Changing a minibinder against 5-formyltetrahydrofolate cyclo-ligase

The binder covered a patchwork of helices, strands and loops on 5-formyltetrahydrofolate cyclo-ligase from Porphyromonas, where hydrophobic side chains lay among charged and polar ones. All structures and shifts in binding described here came from computation, not experiment.

Target sequence: MKIAERAFELLRVEEATNVALFLSMPDEVETSYLIQMLGKQGRHTLLVPRVEDEQTIRFYKLQNPQDYQLSGYGILEPKDDVSKALVPEVMIVPGVAFDACGGRVGRGKGYYDRYFELHHDVIRKKIAIGYQLQVMEEPLPMEPFDERMDALVTEEKTYWF

Starting 63-residue minibinder: MLQDLEDFEILDDQPVILRFGPDREIPVRLAEVRHRETGELYEVIYRLVEGDPVILFQEELPQ

Each round altered the current lead, initially the starting design, and was judged against it.

Round 1, F20G/P22S/D23E, ranked worse. Binder Gly20 kept a backbone hydrogen bond to target Val51 but lost the phenyl ring's packing against Leu23, Val48, Tyr68 and Pro78. Binder Glu23 gained a salt bridge to target Lys109, apparently too little to compensate.

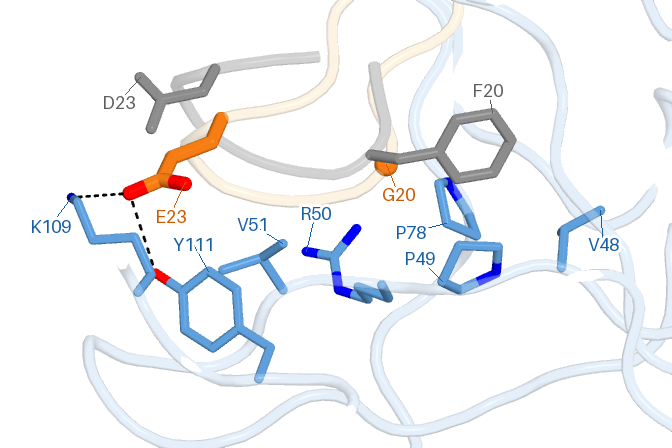
F20G and D23E near target Val48, Val51 and Lys109, with old side chains gray, new ones orange and target residues blue. The close-ups each come from a single predicted structure, whose polar contacts are dashed; the discussion ignores those that don't recur across predictions.

In round 2, D23W/V49Y/E59F made predicted affinity fall sharply. The binder's Tyr49 and Phe59 found no new partners for their added bulk. Its Trp23 leaned on target Val51 while Phe20 lost its backbone bond there, suggesting a disturbed loop.

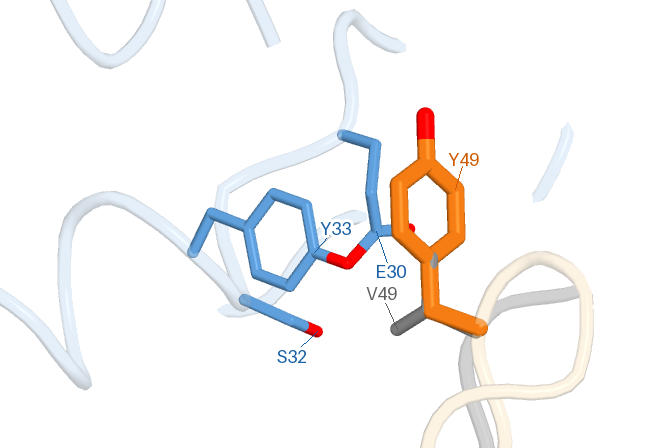
V49Y beside target Glu30, Ser32 and Tyr33.

Round 3, Q14L/F20V/V49I, was predicted to bind more weakly. The smaller valine at binder position 20 retained only target Leu23 as a partner, a loss that may have outweighed Ile49 reaching target Ser32.

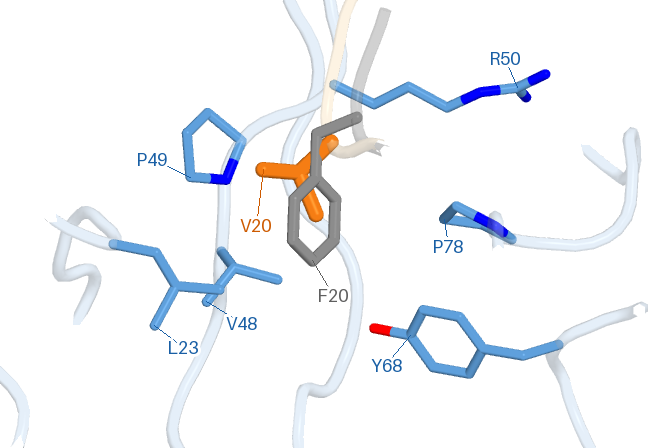
F20V near target Leu23, Val48, Tyr68 and Pro78.

With L18W/F20D/V54K/L56T, round 4 was less likely to bind, by the model. Binder Trp18 reached target Leu62, but Asp20 lost the ring's packing, Lys54 left target Gln36 and Thr56 left target Leu23. Polar replacements probably suited these packing sites poorly.

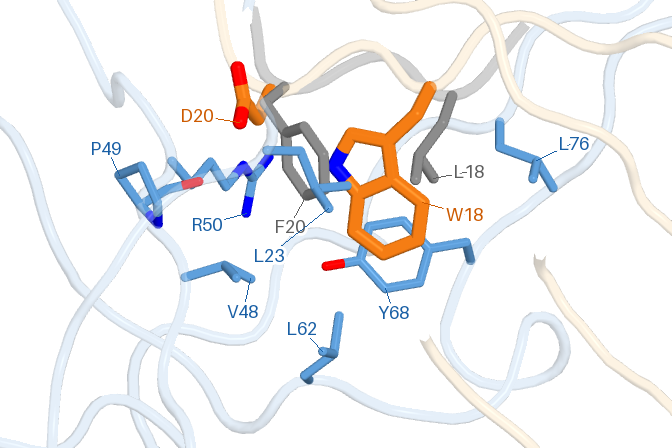
F20D and L18W among target Leu23, Leu62, Tyr68 and Leu76.

Round 5 tried I45M/R47N/V49Y, and predicted affinity fell. Binder Arg47 had formed a salt bridge with target Glu30 and a hydrogen bond to the Ser24 backbone. The shorter, neutral asparagine bonded to target Ser32 instead, while binder Met45 only grazed target Leu76.

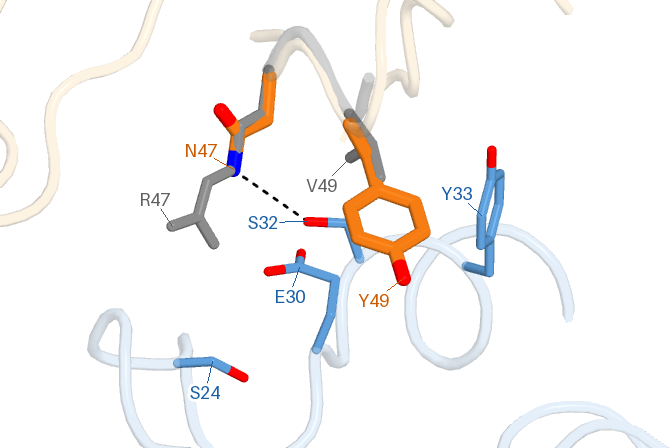
V49Y and R47N beside target Ser24, Glu30, Ser32 and Tyr33.

Round 6, Q14H/V16Y/L18A/L56P, ranked far worse. No reliable arrangement of the complex emerged, so contacts could not explain it. Proline lacks a backbone amide hydrogen and may have disrupted the binder's fourth strand.

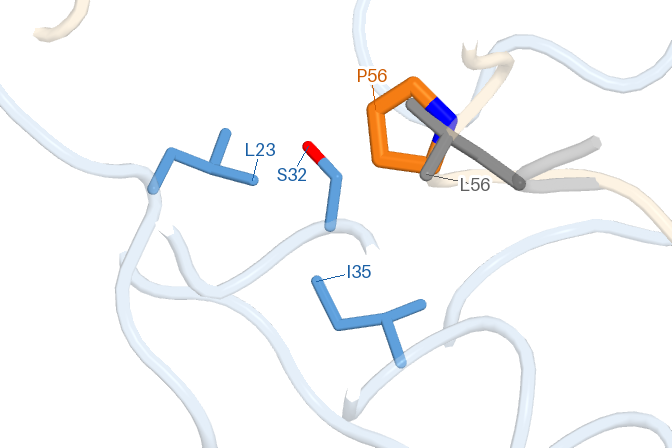
L56P with target Leu23, Ser32 and Ile35.

L2V/V54M/E59K, in round 7, was expected to be a much weaker binder. All three positions kept their partners, and although binder Asp52 lost its hydrogen bond to target Tyr33, the contacts hardly explained so large a drop.

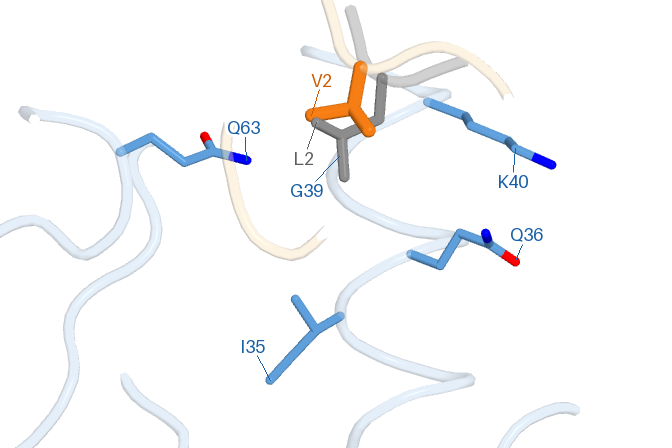
L2V near target Gln36, Gly39 and Lys40.

Round 8 introduced R19F/D23Y/R24F/I55E and was predicted to bind far more weakly. Replacing binder Arg19 and Arg24 removed salt bridges to target Glu77 and Glu28. Binder Phe24 settled against target Pro49, Val51 and Tyr111, but the new aromatic packing did not rescue the combination.

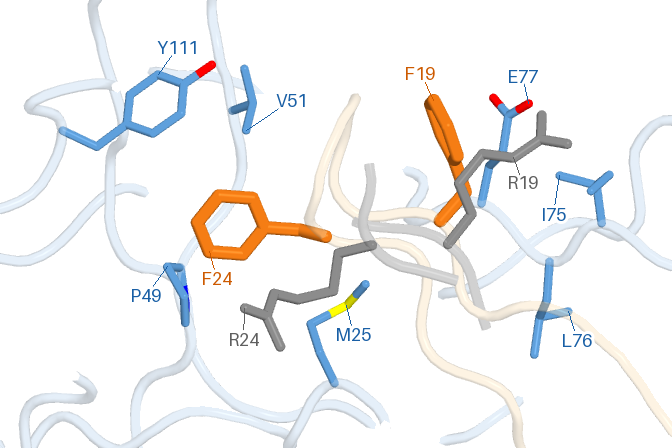
R24F and R19F among target Pro49, Val51, Glu77 and Tyr111.

After V16H/G21I/R47T in round 9, predicted affinity fell steeply. The binder's His16 and Ile21 added packing, but Thr47 gave up the bridge to target Glu30, and Phe20 lost its backbone bond to target Val51. Either the missing charge or a stiffer loop could have contributed.

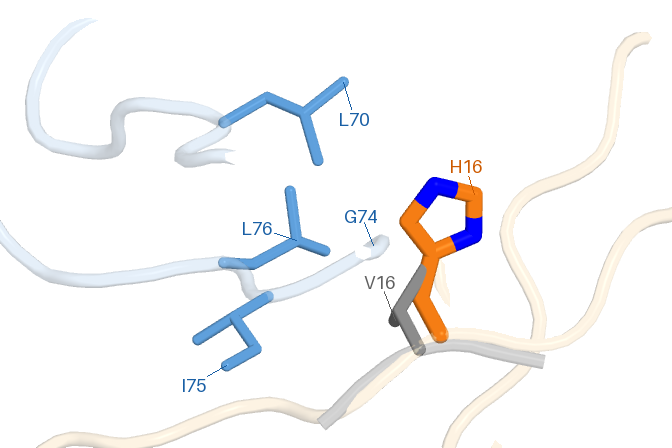
V16H beside target Leu70, Gly74 and Leu76.

Round 10, L2F/L18A/F57W, ranked about the same, so the starting design remained the current lead. Binder Ala18 surrendered most of leucine's contact with target Leu23, Tyr68 and Leu76. Binder Phe2 spread across target Gln36, Gly39 and Lys40, perhaps offsetting that loss.

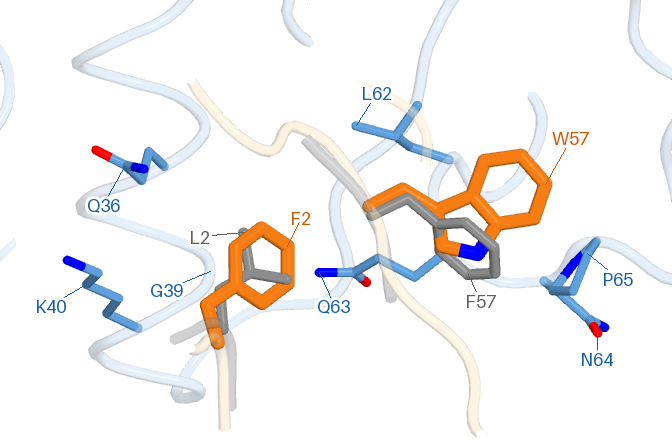
L2F and F57W near target Gln36, Lys40, Gln63 and Pro65.

Round 11, F20G/P22S/F57S, ranked better and became the current lead. The binder again lost its Phe20 ring, but Ser57 hydrogen-bonded to the backbone of target Leu62 while staying against Gln63 and Pro65. Round 1 had shared F20G/P22S, which hinted that the small hydroxyl side chain at 57 helped, although that round also carried D23E.

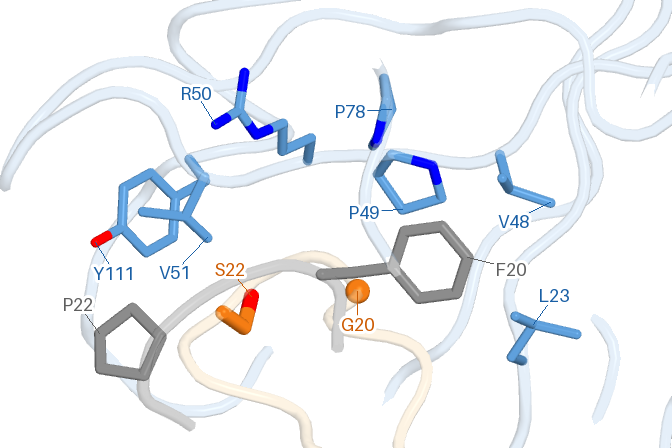
F20G and P22S near target Pro49, Val51 and Tyr111.

With Q3D/F8V/R47K in round 12, predicted affinity rose, and all three changes were carried forward. Binder Lys47 preserved the salt bridge to target Glu30 and also lay against it. Binder Asp3 gained a backbone hydrogen bond to target Lys40 as neighbouring Leu2 let go, while Val8 made no lasting contact. No single change could be credited.

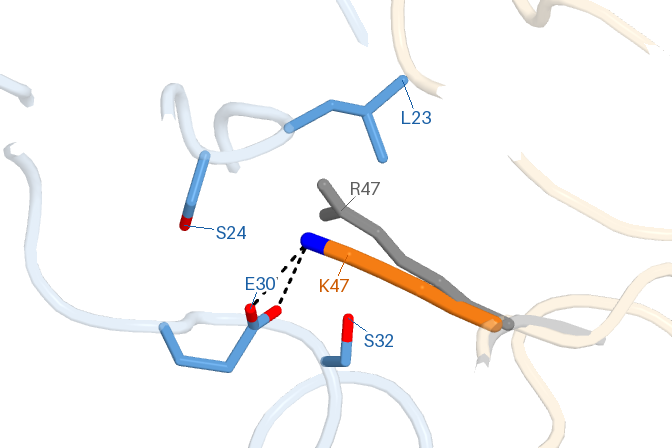
R47K beside target Ser24, Glu30 and Ser32.

Round 13, L18I/E43R/Q58M, was expected to be a weaker binder than the current lead. Binder Ile18 lost target Tyr68, and adjacent Arg19 lost its backbone bond to target Leu76, possibly because isoleucine branches closer to the main chain. Binder Arg43 also dropped glutamate's hydrogen bond to target Gln66.

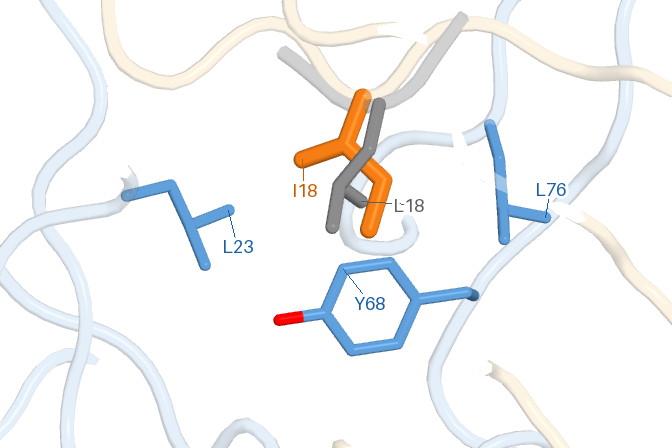
L18I among target Leu23, Tyr68 and Leu76.

In round 14, V16A/G20A/K47M/E59D left the design much less likely to bind, by the model. The binder's Ala16 no longer reached target Leu70, and neutral Met47 lost the bridge to target Glu30. These seemed likelier causes than Asp59, which kept the same neighbours.

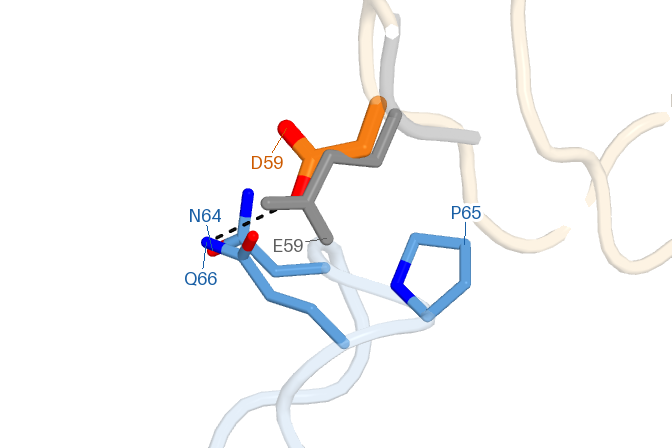
E59D beside target Asn64, Pro65 and Gln66.

Round 15, G20F/S22P/S57F/E60R, ranked worse. It reversed round 11 and added an arginine that found no stable partner. Binder Phe20 regained its hydrophobic contacts, but Phe57 could not make serine's hydrogen bonds to the backbone of target Leu62 and Gln63, consistent with those bonds mattering.

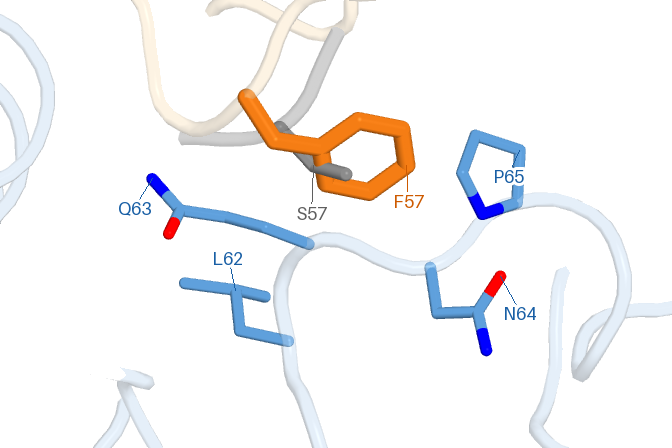
S57F beside target Leu62, Gln63 and Pro65.

L30F/L56F/Q58M, in round 16, was predicted to bind much more weakly. Binder Phe30 reached target Leu76, and Phe56 added target Leu23 and Leu62, yet Ser57 lost its bond to target Gln63. The larger rings may have crowded the interface.

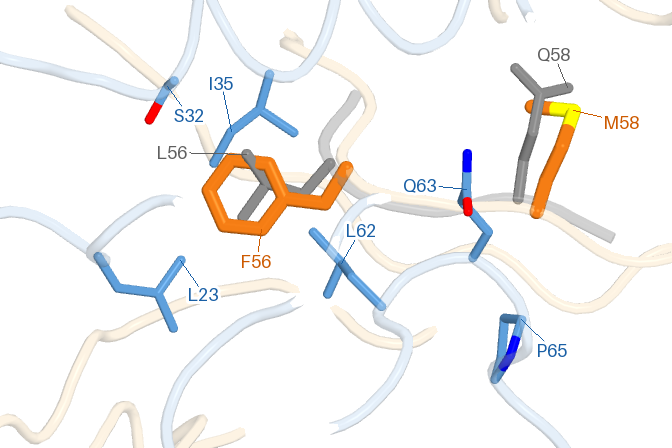
L56F and Q58M near target Leu23, Ile35, Leu62 and Gln63.

Round 17 brought D3Y/Q14W/S22A/E59Q and ranked far worse. Binder Tyr3 lost the bond to target Lys40, and Ile55 lost its bond to target Gln36. Neither new aromatic side chain engaged the target consistently, so both may have been left exposed.

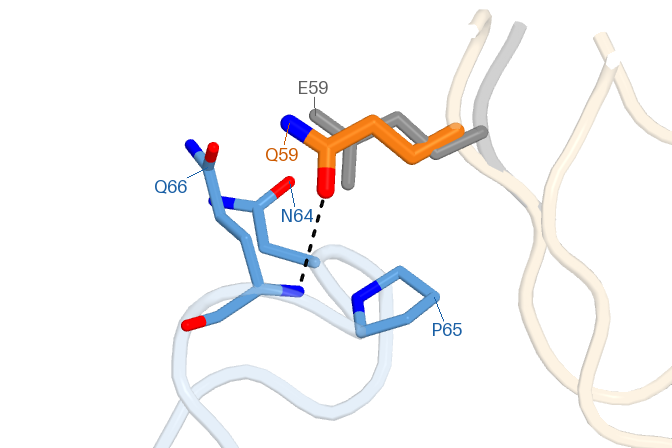
E59Q beside target Asn64, Pro65 and Gln66.

Round 18, D7N/R19P/D23E/E25G, was predicted to bind more tightly and was kept. Binder Pro19 rested on target Ile75 and Leu76, giving up arginine's salt bridge and backbone bond. Binder Glu23 paired with target Arg107 where aspartate had paired with Lys109. Binder Arg24 no longer sat near that like-charged arginine, though it lost target Glu28, which bonded to binder Ser22 instead. Proline and glycine may have reshaped the loop, but their effects were not separated.

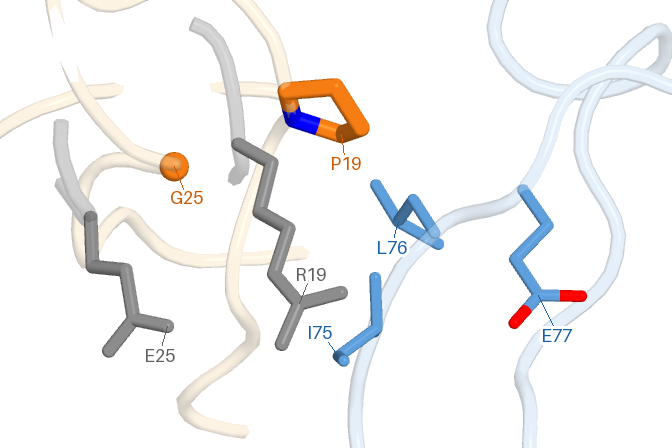
R19P and E25G with target Ile75, Leu76 and Glu77.

The best design combined the changes of rounds 11, 12 and 18, Q3D/D7N/F8V/R19P/F20G/P22S/D23E/E25G/R47K/F57S, and ranked far better than the start.

Final sequence: MLDDLENVEILDDQPVILPGGSERGIPVRLAEVRHRETGELYEVIYKLVEGDPVILSQEELPQ

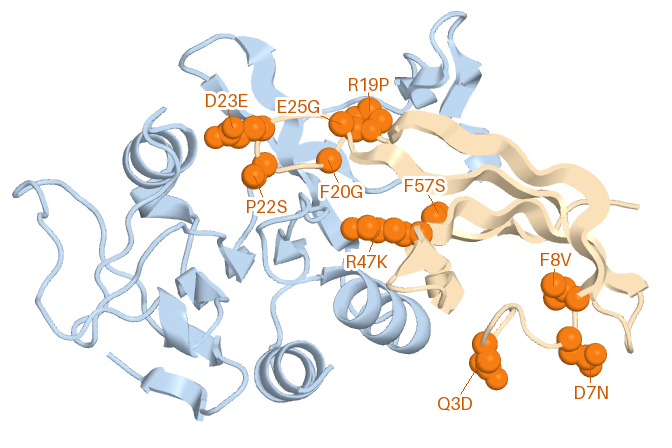
The final complex, with the target pale blue, the binder pale orange and side chains that differ from the start as orange spheres.

The predictions favored a binder whose Ile17 backbone paired with target Gly74 and Leu76, while medium-sized hydrophobic residues at binder positions 16, 18, 26 and 45 covered target Leu23, Tyr68, Leu70 and Leu76. Binder Val49, Val54 and Leu56 lay along the target helix spanning Ser32 to Gln36. Around this packing, the preferred design had a positive charge at 47 for target Glu30, serine at 57 for the target backbone, and glutamates at 43 and 59 near target Gln66. Its loop combined Pro19, Gly20 and Ser22 with an acidic residue at 23 facing target Arg107.

The predictions disfavored every combination that neutralized binder position 47 or replaced Leu56, and most that added aromatic bulk, even when it brought new contacts. Because changes always came in groups, these preferences were firmer for combinations than for any single residue.